User: The target is a DUF1508 domain-containing protein from Flavobacterium: MGTFVISKRFDDRYKFVFTSRKGKTIFTSPSMELKMECEDSIEAIKANIEKYTYVKSRAANGKYFFKMMLEEIVIATSRKYTTPLLLEKGIDEIIRTAVKSDVLDFTMNEFVFPD

The starting nanobody, numbered sequentially like the target, is: EVQLVESGGGVVQPGGSLRLSCAASGFTISDDPMYWYRQAAGIERELIASIIGDGFTLYVKSVKGRFTISRDNSENTMYLQMNSLRAEDTGLYYCAKMKSGNGIINPNNVRAIDYWGQGTLVTVSS

Modelled complex:
């Protein structure tokens, strides 16, 4: 089971990540002005999981990543993966687990997320 | 049944170190987010650190860089390594978990926590 985590950035904007069962970040949202935008985006992902597509790319350092898309809008960007197989496993974990995943709100305290 | 047992508290001088343990039973510690809270006298319990999975860790600013949350899956035990201790770190330290639930869970709300340990006392005094 993965986990959605909502956090408050140092610039008072908000973001969320989705983590694997093992706690590794799978994807990160863009920063948003309101916490409600994070909450709404997470609920949309859960309600419409089959509507998202995954555009795969290579980073400048040769690693692989994907952008999670709704039509032409970027919903989130993945971590960097060393192989395409690992990237595909990340996508599979989203599809398999995101709908039932917990949503944790860490915005009330000044928490520091790992980079 | 779920049980959480903290240990490792004690008296230490400012700048000193302690390692707290949270022995878990009745569930597999790697399956759930786990939390450390502390409670100073006259104050509500406050969330200070969280671990999700194997290495997604979160800390409040006041302990970041000084405290490290970790776990050992073979011992089903979570740890809190506390370095550079300060007088304001004095308090009861609790490990905690919650059931998976629907909706958005805010661990800063102590009423969201389903399972607590009994606490272990840390006293930082010169």
């Amino acid at each position: 089971m993965g986990t959605f985590v909502i956090s408050k950035r140092f610039d008072d904007r908000y973001k969320f990540v989705f983590t694997s069962r093992k706690g590794k970040t799978i994807f990160t949202s863009p920063s948003m002005e309101l916490k409600m935008e994070c909450e709404d985006s997470i609920e949309a992902i859960k309600a419409n999981i089959e509507k998202y597509t995954y555009v795969k790319s290579r980073a400048a350092n040769g690693k692989y990543f994907f952008k999670m898309m709704l039509e032409e809008i970027v919903i989130a960007t993945s971590r960097k993966y060393t192989t395409p197989l690992l990237l595909e496993k990340g996508i599979d974990e989203i599809i398999r687990t995101a709908v039932k995943s917990d949503v944790l709100d860490f915005t009330m305290n000044e928490f520091v997320f790992p980079d | 049944e779920v049980q959480l047992v903290e240990s490792g508290g004690g008296v230490v001088q400012p700048g000193g170190s302690l390692r707290l343990s949270c022995a878990a039973s009745g569930f597999t510690i790697s399956d759930d987010p786990m939390y450390w809270y502390r409670q100073a006298a006259g104050i509500e319990r406050e969330l200070i650190a969280s671990i999700i999975g194997d290495g997604f860790t979160l800390y409040v600013k006041s302990v970041k860089g000084r405290f490290t949350i970790s776990r050992d899956n073979s011992e089903n035990t979570m740890y809190l390594q506390m370095n550079s201790l300060r007088a304001e770190d004095t308090g009861l330290y609790y490990c905690a978990k919650m059931k998976s639930g629907n909706g958005i869970i805010n661990p800063n709300n102590v009423r969201a926590i389903d399972y607590w340990g009994q606490g272990t006392l840390v006293t930082v005094s010169s």

All structures and binding effects here are computed, not measured.

The first candidate makes S100R and I104K. Binder S100 hydrogen-bonds to target D102, and binder I104 rests against target E39, V103 and D105. Is the pair likely to harm binding?

Expert: Yes, likely harmful. R100 now hydrogen-bonds to target T3 and the G2 backbone, and neighbouring loop residues gain backbone hydrogen bonds. K104 keeps target V103 and forms a salt bridge with E39, but leaves D105. The polar gains may not repay the lost isoleucine packing.

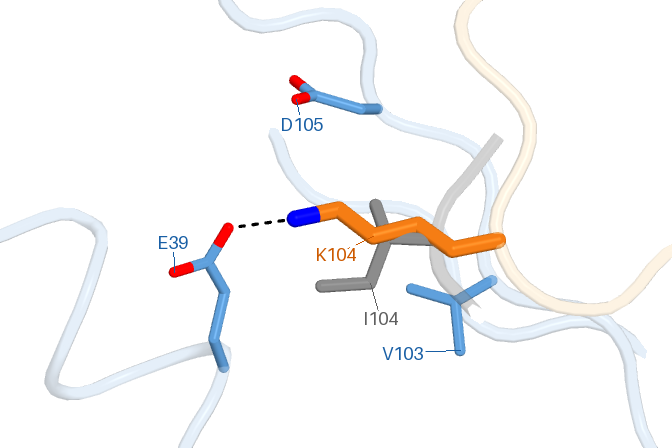
I104K is shown with the old side chain gray, the new one orange, and target E39, V103 and D105 blue. Throughout, dashed lines are the polar contacts of just the one model drawn; only those that persist from model to model count as bonds in the text.

User: Binder I52 contacts target T3 and L104, while T57 grazes target V112 and P114. Is binding better after I52T and T57M, or not?

Expert: It's predicted to be far worse, with no reliable placement on the target. Threonine may be too small and polar to sit against target L104, though T57M could also be responsible.

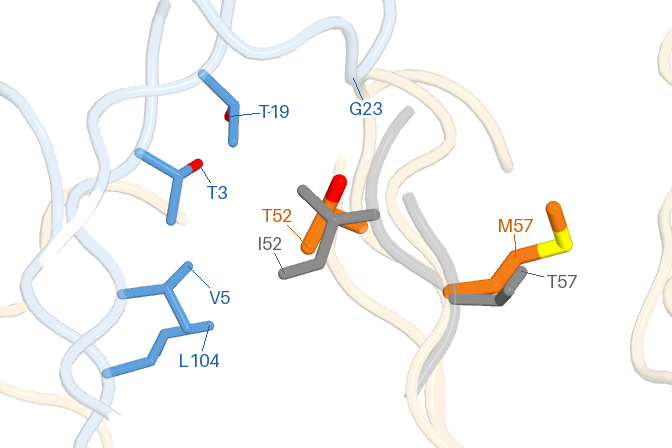
I52T and T57M are overlaid on the parent's pose, near target T3, T19 and L104.

User: Binder G53 brushes target R21, K22 and G23, and L58 meets target F106 and F113. What do G53H and L58F do to binding?

Expert: They greatly weaken predicted binding, and the complex becomes uncertain. Both add bulk, so crowding is plausible at either site.

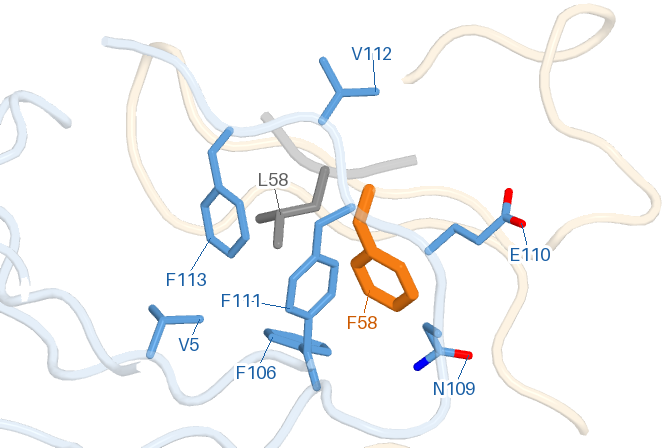
L58F appears among target F106, F111 and F113.

User: Binder S30 lightly touches target R21, and Y59 shares a backbone hydrogen bond with target V112. Is S30G with Y59N an upgrade over the parent?

Expert: No, it's a large predicted downgrade, without a dependable bound structure. Asparagine could make the same backbone bond, so the old contacts don't explain the loss. Tyrosine may help hold that stretch in shape.

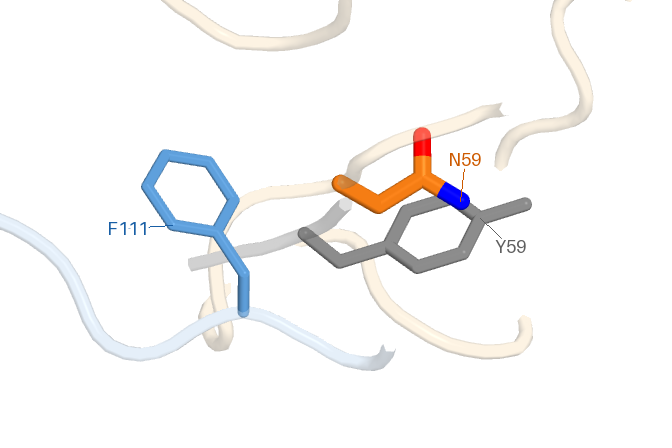
Y59N is drawn beside target F111.

User: In CDR3, P107 lies against target F106, and N108 against target M108 and F111. Are P107H and N108D likely to hurt binding?

Expert: Yes, likely very harmful. No convincing binding arrangement emerges. Removing proline may loosen the loop, while aspartate brings a charge to a nonpolar patch.

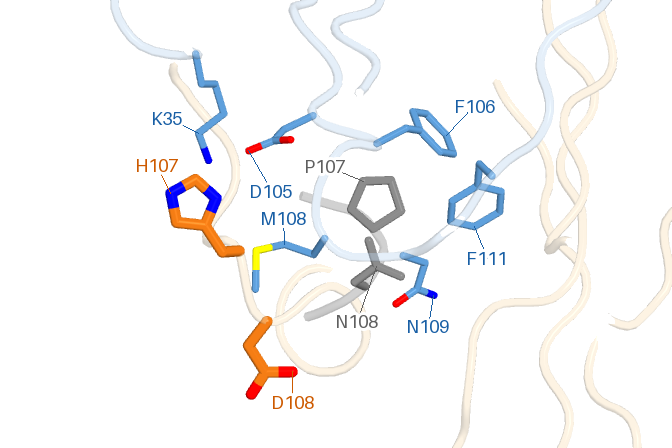
P107H and N108D are superimposed on the parent's pose by target F106, M108 and F111.

User: Binder S50 touches target F106, and Y59 has its backbone bond to target V112. Is binding better after S50I and Y59V, or not?

Expert: No, it's expected to be worse. The new contacts are uncertain. Isoleucine may crowd target F106, or losing the tyrosine may again matter.

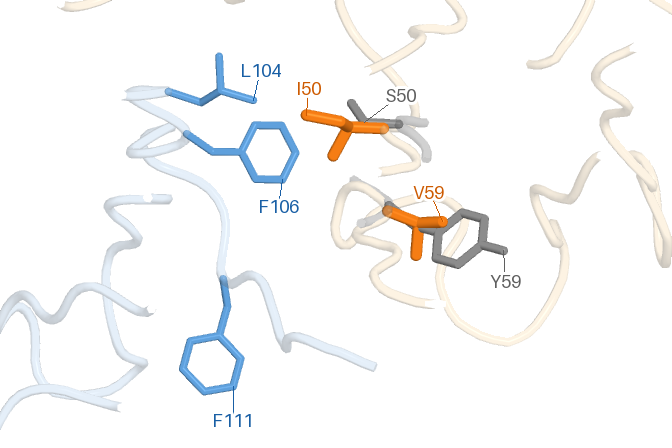
S50I and Y59V are shown with target L104, F106 and F111.

User: What does I104N alone do to binding, given that the isoleucine lies across target E39, V103 and D105?

Expert: It sharply weakens modelled binding, leaving no trustworthy docking position. Despite the acidic neighbours, this site seems to want a hydrocarbon surface, probably to cover target V103.

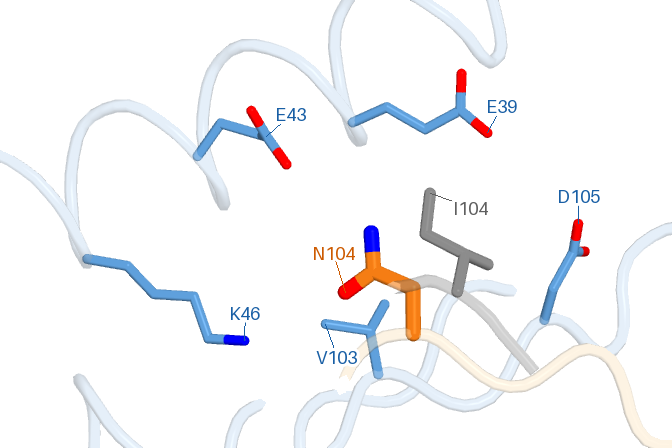
I104N is pictured near target E39, V103 and D105.

User: The parent is still the starting nanobody, with L58 against target F106 and F113. Is L58I an upgrade?

Expert: Yes, a large predicted upgrade, and it becomes the parent. I58 reaches target F111 as well as F106 and F113, although binder F56 loses touch with F113. Isoleucine branches closer to the backbone than leucine, which may fit this aromatic cluster better and steady the strand.

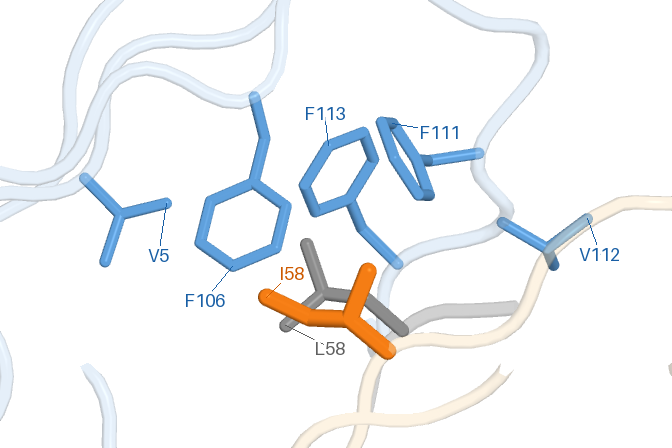
L58I is displayed with target F106, F111 and F113.

User: Binder I29 has no lasting target contact, while I52 meets target T3 and L104. Are I29L and I52P likely to be harmful?

Expert: Yes, likely severely so, and the binder can't be placed with confidence. Proline may distort CDR2 while removing the isoleucine's packing, though an internal effect of I29L is possible too.

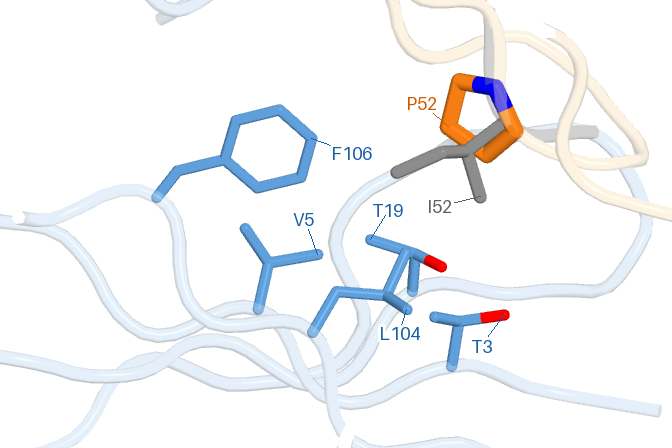
I52P is laid onto the parent's pose near target T3, L104 and F106.

User: Binder Y35 skims target L104 and F106, and I58 sits among the target's phenylalanines. Is binding better after Y35N and I58L, or not?

Expert: It's computed to be much worse. N35 makes no stable contact, and binder D54 and N108 lose packing with target K22 and F111, respectively. Undoing the favorable isoleucine probably contributes. Yet L58 reaches the same phenylalanines here, including F111, so that contact alone can't explain isoleucine's advantage.

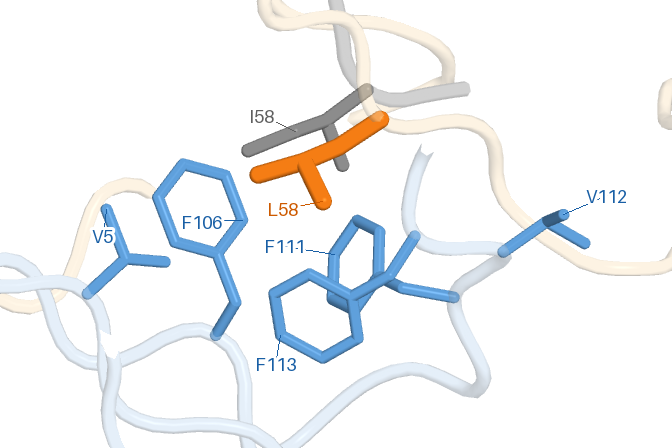
I58L is seen against target F106, F111 and F113.

User: Binder S30 only grazes target R21, and M98 has no persistent partner on the target. What do S30R and M98T do to binding?

Expert: They strengthen predicted binding, and both join I58 in the parent. Neither new residue consistently touches the target, so the contacts leave this gain unexplained.

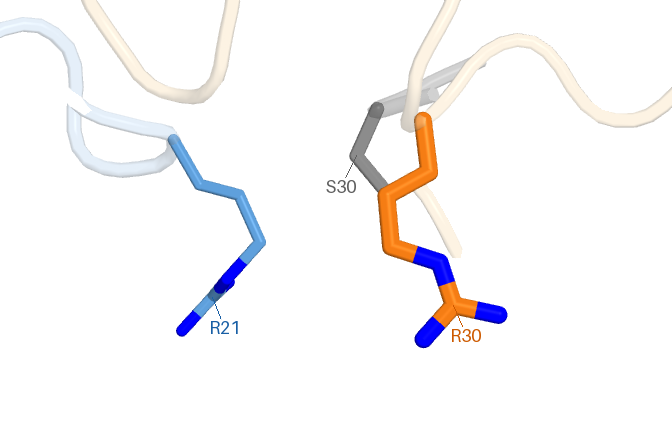
S30R is shown alongside target R21.

User: Binder I52 meets target T3 and L104. D54 leans on target K22 and shares a backbone hydrogen bond with R21. Is I52T with D54H an upgrade?

Expert: No, it's a steep predicted downgrade, with no well-defined complex. Each candidate replacing I52 fares badly, which suggests that its packing matters, although each also carries another change.

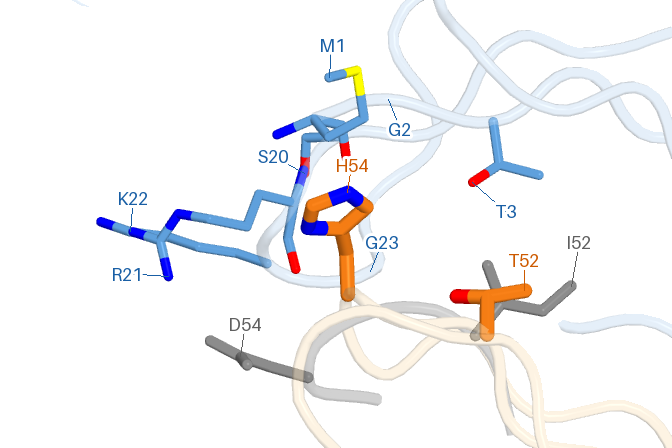
D54H and I52T are overlaid on the parent's pose beside target T3, R21 and K22.

User: Binder I105 touches target L104 and pairs its backbone with those of V103 and D105. Is I105K likely to harm binding?

Expert: No, likely neutral, and the parent stays. K105 keeps those contacts and adds a salt bridge to target D102. The backbone pairing probably matters most, and the bridge may merely offset the cost of drawing charges out of water.

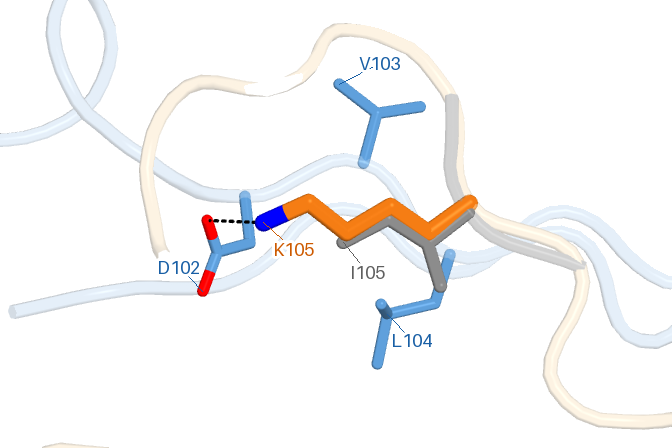
I105K appears with target D102, V103 and L104.

User: Binder F56 covers target V17, T19, G23 and P114, and N108 touches target M108. Is binding better after F56V and N108Y, or not?

Expert: No, it's predicted to be far worse. V56 keeps target T19 and G23 but loses V17 and P114, while Y108 adds target F111. Valine's shorter reach is a plausible cause, though other contacts shift too and neither change is tested alone.

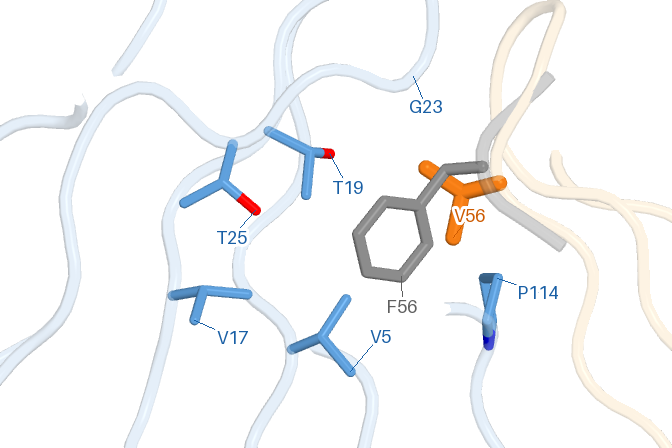
F56V is drawn among target V17, T19, G23 and P114.

User: Binder S100 now just brushes target D102, and N106 rests on target D105. What do S100R and N106H do to binding?

Expert: Nothing notable; predicted binding holds steady, and neither is kept. H106 adds a hydrogen bond to target D105, while R100 stays marginal. This tolerance of S100R hints that I104K drives the first candidate's loss, although the parents differ.

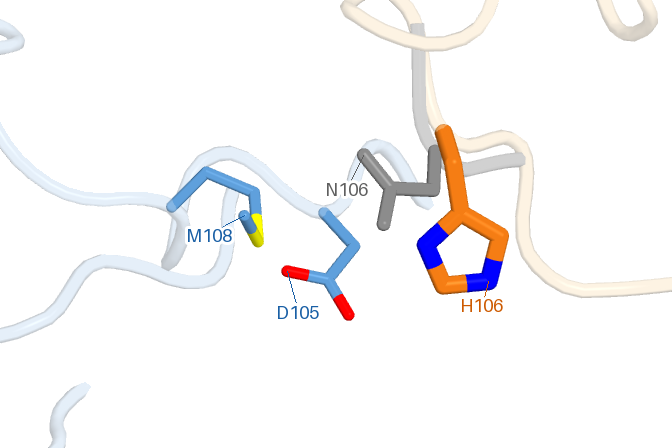
N106H is pictured beside target D105 and M108.

User: Binder D54 has its backbone bond to target R21 and its contact with K22, while N108 meets target M108. Is D54L with N108S an upgrade over the parent?

Expert: Yes, it's a predicted upgrade, and both are kept. L54 retains the backbone bond and lies against both R21 and K22, perhaps suiting their long hydrocarbon stems. S108 touches target F111 instead of M108. Binder I52 gains target F106 and P107 gains target L104, while some other contacts lapse. Either change could account for the benefit.

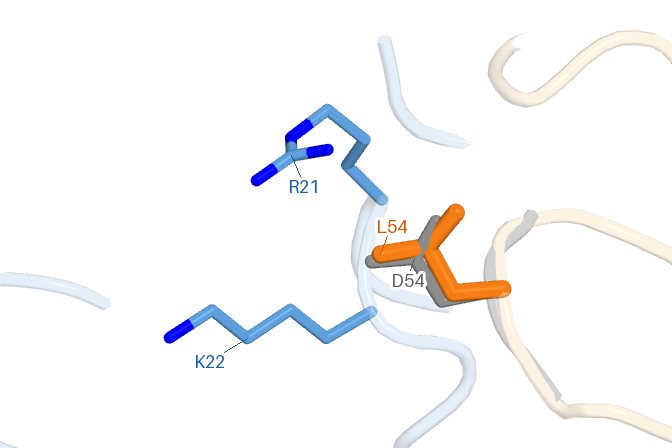
D54L is shown next to target R21 and K22.

User: Which design comes out best overall?

Expert: The nanobody with S30R, D54L, L58I, M98T and N108S has a confidently modelled interface and is predicted to bind far better than the start: EVQLVESGGGVVQPGGSLRLSCAASGFTIRDDPMYWYRQAAGIERELIASIIGLGFTIYVKSVKGRFTISRDNSENTMYLQMNSLRAEDTGLYYCAKTKSGNGIINPSNVRAIDYWGQGTLVTVSS

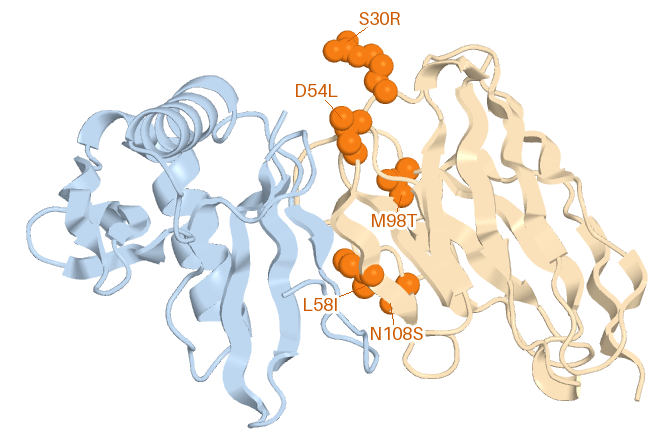
The whole final complex has the target pale blue and the binder pale orange, with side chains that differ from the start as orange spheres.

User: What does this target want from a binder?

Expert: The predictions favor well-fitted nonpolar side chains. The clearest evidence is for isoleucine at binder 58, against target F106, F111 and F113, and at binder 104, against target E39 and V103. Paired changes also support keeping binder I52 by target L104, F56 over target V17 and P114, and P107 on target F106.

Backbone hydrogen bonds frame this packing, joining binder L54 to target R21, Y59 to target V112, and I105 to target V103 and D105. Binder 105 accepts lysine, whereas tyrosine seems worth keeping at 59. D54L with N108S, and S30R with M98T, are favored as pairs.

The predictions argue against a polar residue at binder 104 and, less directly, against shrinking 52 or 56 or enlarging 50, 53 or 58. Candidates whose new side chains add salt bridges or hydrogen bonds show no predicted gain, so shape appears to be the better guide.